The target is a NUDIX domain-containing protein from Chloroflexota.

Target sequence: MPISAYVAKLRAKIGNDLLLLPGVTAVVINSRDEVLLQLRRDTETWAPPSGGVEPGETVADAAIREVFEETGIAVAPARIVAVLSGRGYVVTYPNGDQMATVTTVFRCRPADDSTPRVNDDESLAIRYFPRDDLPENMLPRHRRIIALALKDCAPPYFDPPAQ

Starting binder sequence: GALSFDDPADAEYLFRQVAAYRYRRLAELGRADRPDDGPTPEDMEALARLYYERFRERHGTDDYSAFVASLR

The predicted pose of the binder on its target:
Amino acid sequence: MPISAYVAKLRAKIGNDLLLLPGVTAVVINSRDEVLLQLRRDTETWAPPSGGVEPGETVADAAIREVFEETGIAVAPARIVAVLSGRGYVVTYPNGDQMATVTTVFRCRPADDSTPRVNDDESLAIRYFPRDDLPENMLPRHRRIIALALKDCAPPYFDPPAQ
Amino acid sequence: GALSFDDPADAEYLFRQVAAYRYRRLAELGRADRPDDGPTPEDMEALARLYYERFRERHGTDDYSAFVASLR
């Protein structure tokens, strides 16, 4: 999917300057204790579905939309597992663009037993993986996010104050 | 000299080569400046190491210069 019209409009006005945008990540876990992952085209690594929040959406709306857009799976957000923010989430792209995110991480459950599929041009593959057999081709950050979502009854994680 | 992830200057060079490759791929897909979950500095190191491991497995060699060449 191309960049949102909202982000494109901002870039036209501010050039390469830092954009701070809200995002979501959805860790979808089915009744068989399997985790829904996409093989991302941009990194060629497995990751949970994720994306930006659009104007007018709640973070829960965005999580539902992103999972469906990427995988064809309808989900219900069950709980917030983390809010990720701060200096470690700033990206500088090779063209000089800078972006930072504040990301709400949800644990979600699928609404039904539908088979996931590649549903946009951002994924090379979509699969459920057993929680104890996650793929090796995964960024450590995504592995940590999944681990947080798999904890029972834990309060949401947040990055600690810097000082 | 020979490149290695163990040398900090070489590691930074290797990270930049993988970043350039990834962004060329994104540009081909019209996605060069997507705002969601792009690689953080930690992600860039991890991604470069993952790409090198795939290169080693695929080509049966442990040659960083050949790896960098493969990112064209």

Every structure and binding outcome described here was predicted by computation, not measured.

## Round 1: R25V/L26A

R25V/L26A, in the binder's first helix, left predicted binding essentially unchanged. R25 had only grazed target E44, while L26 had rested against target D42. In the variant, V25 leaned on D42 and the small A26 hardly reached it, so one contact may have replaced the other. The starting design remained the running best.

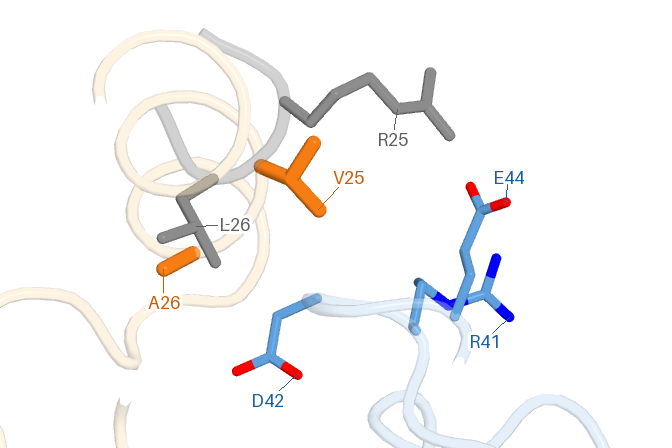
R25V/L26A beside target R41, D42 and E44, with old side chains in gray, new ones in orange and target residues in blue. Dashes in these pictures mark polar contacts in a single prediction; the text counts only contacts that most of the models share.

## Round 2: E42A/A46R

E42A/A46R, in the second helix, was predicted to bind worse. Binder E42 had formed a salt bridge with target R144, and A46 had sat against target P140. The variant could not be placed reliably, but losing an acid and adding a base near the target's arginines was plausibly unfavorable. Both mutations were dropped.

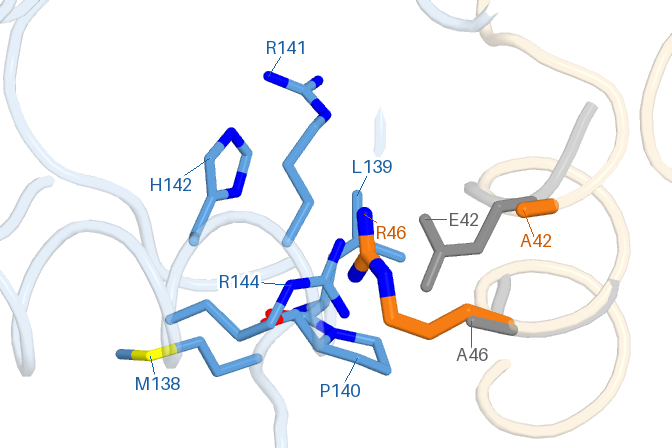
E42A/A46R laid onto the earlier pose, near target P140, R141 and R144.

## Round 3: R31I/A46R

With R31I/A46R, predicted affinity was lower than for the running best. R31, in the loop between the binder's first two helices, had made a salt bridge with target E122 and a hydrogen bond to the backbone of target M1. An isoleucine side chain can make neither. No dependable pose emerged, and the effect could not be separated from that of A46R.

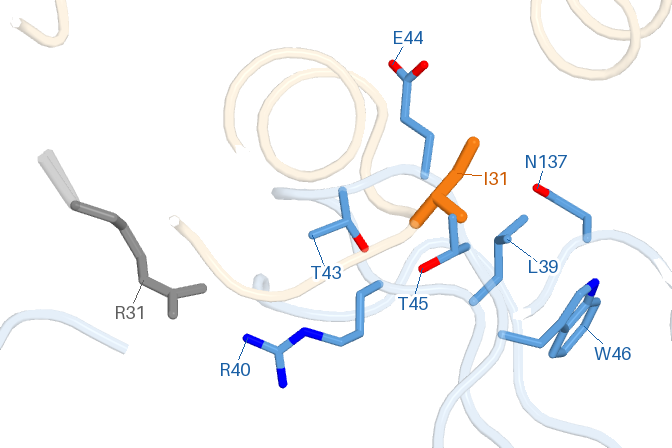
R31I laid onto the earlier pose, with target R40, T43, E44 and W46.

## Round 4: R31Q/D43R

R31Q/D43R was predicted to impair binding. Glutamine could still donate hydrogen bonds, but lacked the charge that had paired R31 with target E122. In the second helix, D43R turned the salt-bridge partner of target R141 into a like charge. Either change could have contributed, though the variant's placement was too uncertain to tell. The starting design stayed.

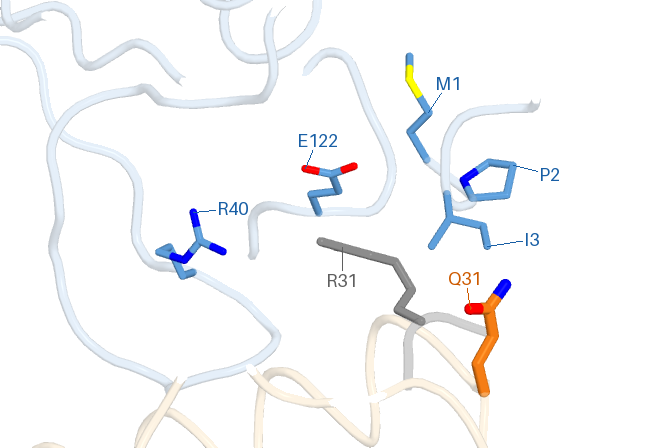
R31Q laid onto the earlier pose, near target M1, R40 and E122.

## Round 5: P39L/E53R

Predicted binding was stronger with P39L/E53R. In the loop, P39 had only brushed target V91, whereas leucine reached lightly toward T43, L139 and R141 as well. In the second helix, E53 had had no lasting partner, but arginine donated a hydrogen bond to the backbone of target E136. A positive charge probably suited that acidic neighbor, although neither mutation was tested alone. This variant became the running best.

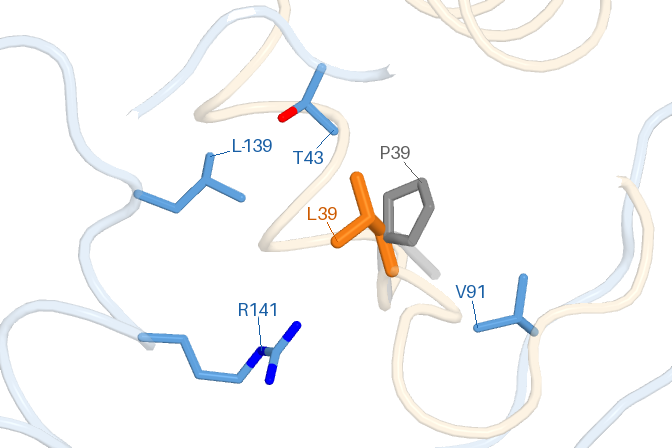
P39L among target T43, V91, L139 and R141.

## Round 6: D43S/L47Y

D43S/L47Y was expected to reduce affinity sharply. In the second helix, D43 had paired with target R141, and L47 had nestled against target T43 and L139. Serine removed the charge, and tyrosine may have been too bulky for the leucine's place. Without a trustworthy pose, both explanations remained inferences, and the pair was discarded.

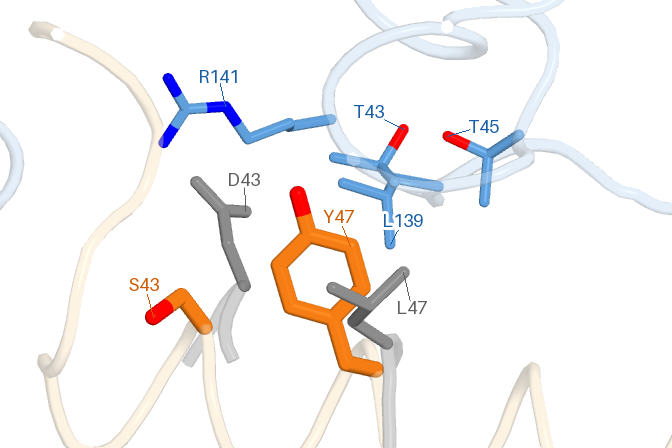
D43S/L47Y with target T43, T45, L139 and R141.

## Round 7: L26Y/G30E

L26Y/G30E made no clear difference to predicted affinity. Binder L26 had lain against target D42, and G30, in the loop, had skimmed the target's first residues. Neither replacement found a steady partner. As in round 1, the leucine's contact appeared dispensable, and the running best was retained.

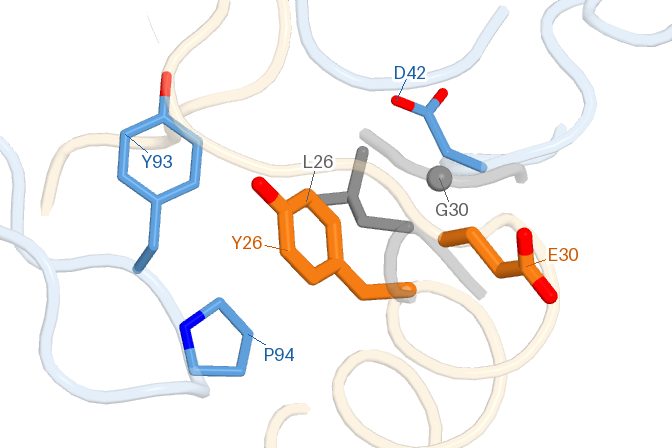
L26Y/G30E near target D42, Y93 and P94.

## Round 8: A32L/G38L

A32L/G38L, both in the loop, was predicted to bind far better. A32 had scarcely reached target Y93, but leucine settled against it. G38, with no side chain, had made only glancing contacts. L38 lay against a largely hydrophobic patch of the target formed by Y89, V90, V91, M99, A100 and T101, while its backbone hydrogen-bonded to target R141.

Covering this nonpolar surface was a likely source of the gain, though the two leucines were not separated. Binder R31 also acquired a salt bridge with target D42. The variant became the running best.

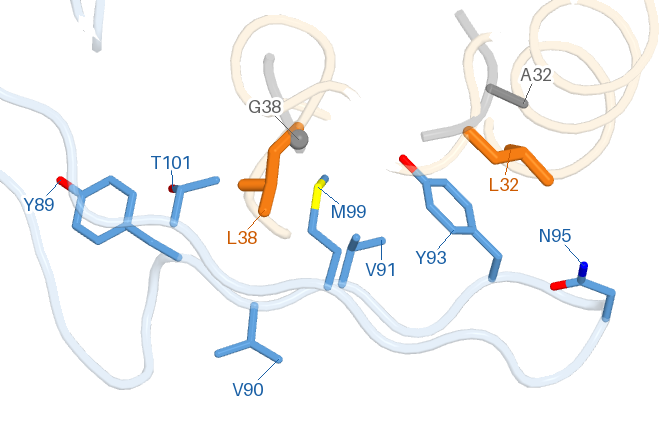
A32L/G38L against target Y89, V91, Y93, M99 and T101.

## Round 9: L32M/D33S

Predicted affinity fell with the loop mutations L32M/D33S. Methionine preserved the contact with target Y93 and extended to N95. D33 had formed a salt bridge with target R11 and touched L19, whereas serine offered R11 only a neutral hydrogen bond. The lost charge pairing may have outweighed any relief from removing an acid near target D97. Neither mutation was kept.

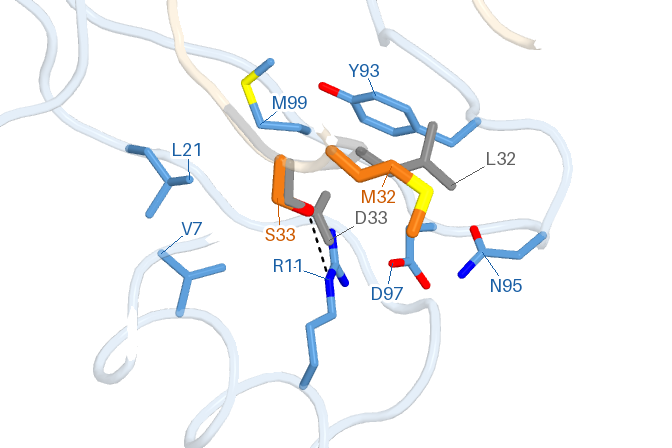
L32M/D33S with target R11, Y93, N95 and D97.

## Round 10: L39Q/L50I

L39Q/L50I was predicted to bind worse. In the loop, L39 had made only faint contacts, while glutamine met target V91 and hydrogen-bonded to T101. In the second helix, I50 sat more closely against target T45 and L139 than leucine had. These local gains did not explain the outcome, but the pose shifted, and binder G30 lost a backbone hydrogen bond with target I3. The running best stood.

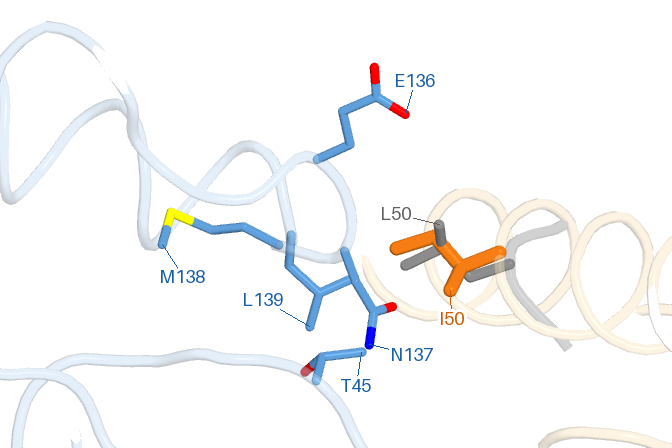
L50I beside target T45, N137 and L139.

## Round 11: D36P/A46F

Predicted binding was much weaker with D36P/A46F. In the loop, D36 had lain against target S50 and G51 and held target R40 through both a salt bridge and a backbone hydrogen bond. Proline, uncharged and conformationally restricted, ended up against target V91, M99 and T101 as the pose shifted. F46 spread from target P140 onto M138 and L139, which apparently did not compensate. The pair was rejected.

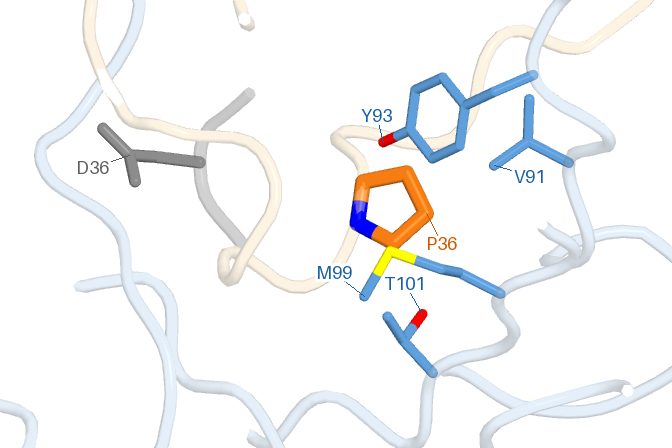
D36P near target V91, M99 and T101, with the old binder laid onto the new pose.

## Round 12: D36L/A46I

D36L/A46I was expected to reduce affinity greatly. L36 lost the bonds to target R40 and only grazed S50 and G51, suggesting that this polar site was a poor home for a hydrophobic side chain. I46 added target L139 to the alanine's contact with P140, but binder L32 came away from target Y93. The running best was unchanged.

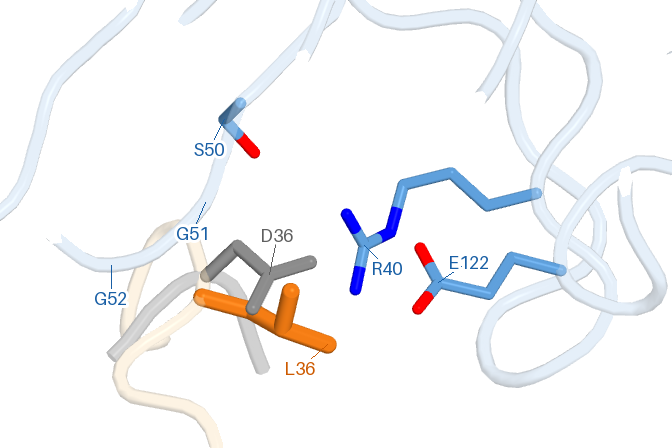
D36L beside target R40, S50, G51 and E122.

## Round 13: A46I/Y51F

A46I/Y51F, in the second helix, was predicted to impair binding. I46 again touched target L139 and P140. F51 still rested on target T43 but lacked the hydroxyl through which tyrosine had hydrogen-bonded to the backbone of D42 and T43. That loss was a plausible cause, although every variant with a larger residue at binder position 46 had also fared worse. Both mutations were set aside.

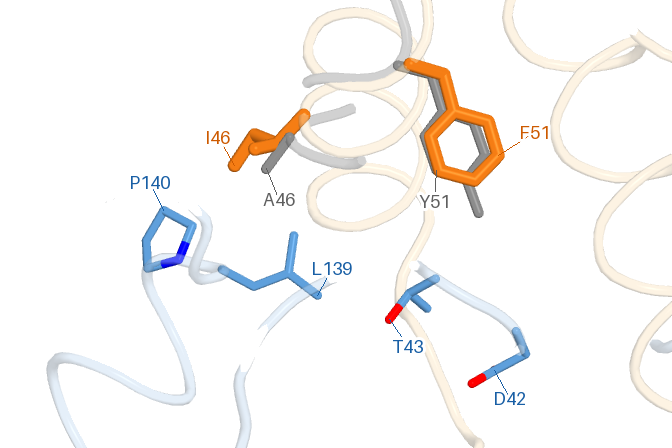
A46I/Y51F with target D42, T43, L139 and P140.

## Round 14: P41Q/R54K

For P41Q/R54K, also in the second helix, predicted affinity was lower. Binder P41 had just brushed target G88, and glutamine made no lasting contact. R54 had formed a salt bridge with target E44, which lysine hardly reached despite carrying the same charge. Arginine's greater length and broad guanidinium group may have mattered, as may the proline's rigidity. The pair was not carried forward.

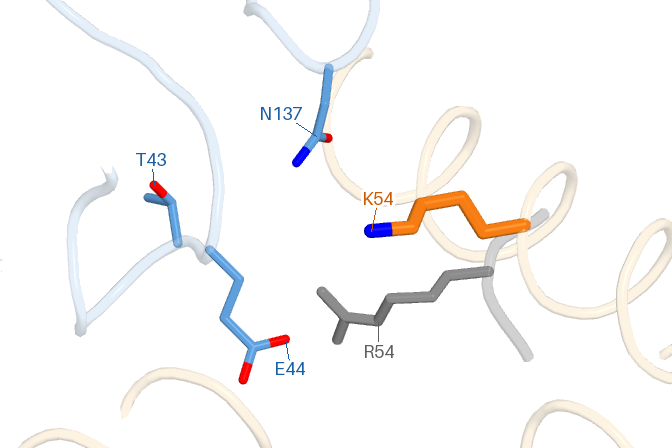
R54K near target T43, E44 and N137.

## Round 15: R31H/D36L

The loop mutations R31H/D36L gave weaker predicted binding. Histidine, shorter and mostly neutral, lost the arginine's salt bridge with target D42 and only skimmed D121 and E122. L36 again gave up the bonds to target R40. The disturbance seemed to spread along the loop, since binder L32 left target Y93 and D33 parted from target R11. The running best held.

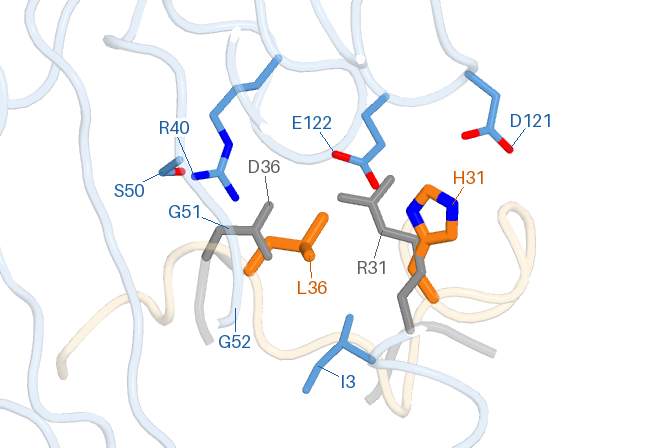
R31H/D36L with target R40, S50, D121 and E122.

## Round 16: L32V/D36N

L32V/D36N was predicted to bind about as well as the running best. Valine maintained the contact with target Y93. N36 lost the salt bridge but kept the backbone hydrogen bond to target R40, stayed against S50 and G51, and hydrogen-bonded to the S50 backbone. It also removed a like charge near target E70 and E122. Set beside the proline and leucine variants, this suggested that a compact polar side chain mattered more here than charge. The mutations were not adopted.

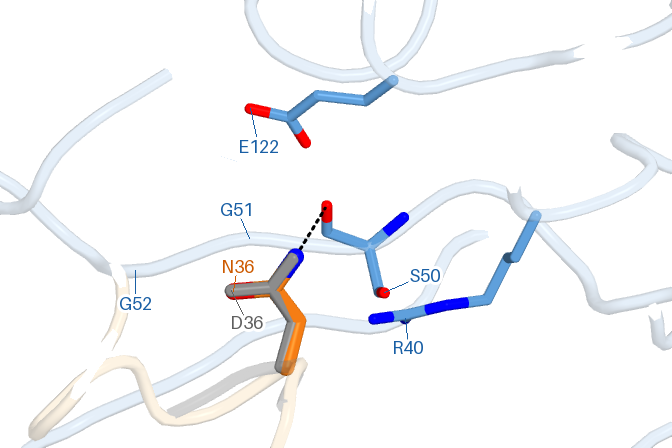
D36N among target R40, S50, G51 and E122.

## Round 17: R22I/D37G

R22I/D37G was expected to enhance affinity. In the first helix, R22 had formed a salt bridge with target D42, which isoleucine merely grazed. In the loop, D37 had paired with target R40 but also sat near the like charge of D42, and glycine removed both interactions.

The direct contacts did not readily explain the gain. Reduced repulsion or a more flexible loop may have helped, and binder R25 gained hydrogen bonds to the backbone of target R41 and D42. This variant became the running best.

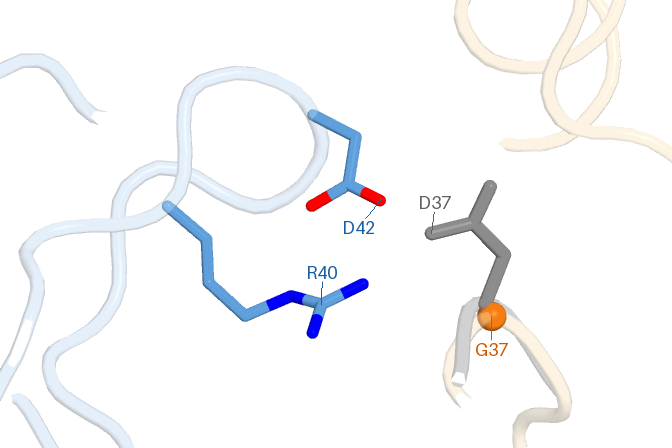
D37G beside target R40 and D42.

## The final design

The best design overall came from round 17 and carried R22I/A32L/D37G/G38L/P39L/E53R. Its modelled interface was confident, and it was predicted to bind far better than the starting design.

Final binder sequence: GALSFDDPADAEYLFRQVAAYIYRRLAELGRLDRPDGLLTPEDMEALARLYYRRFRERHGTDDYSAFVASLR

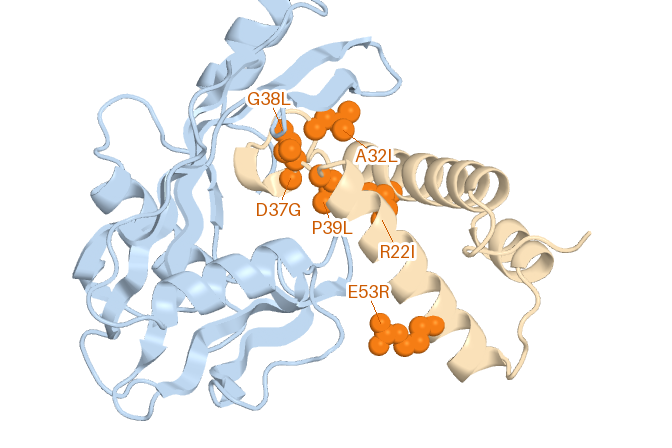
The final complex, with the target in pale blue, the binder in pale orange and side chains that differ from the start as orange spheres.

## What the target wants

Because mutations came in pairs, preferences at single positions remained inferences. The predictions favored a binder loop with leucine at 38, covering the target patch around V91 and M99, and leucine or valine at 32, against target Y93. They also favored polar partners around these: arginine at 31 for target D42 and E122, aspartate at 33 for target R11, and aspartate or asparagine at 36 for target R40 and S50.

Along the second helix, the favored design placed acids at 42 and 43 opposite target R144 and R141, and arginines at 53 and 54 opposite target E136 and E44. Between them lay a small alanine at 46 against target P140, leucine at 47 against target L139, and tyrosine at 51 bonded to the target backbone. Binder position 26 was tolerant, and the salt bridges from 22 and 37 were expendable.

The predictions argued against leucine or proline at binder position 36, added bulk at 46, and removing the charge at 31 or 43.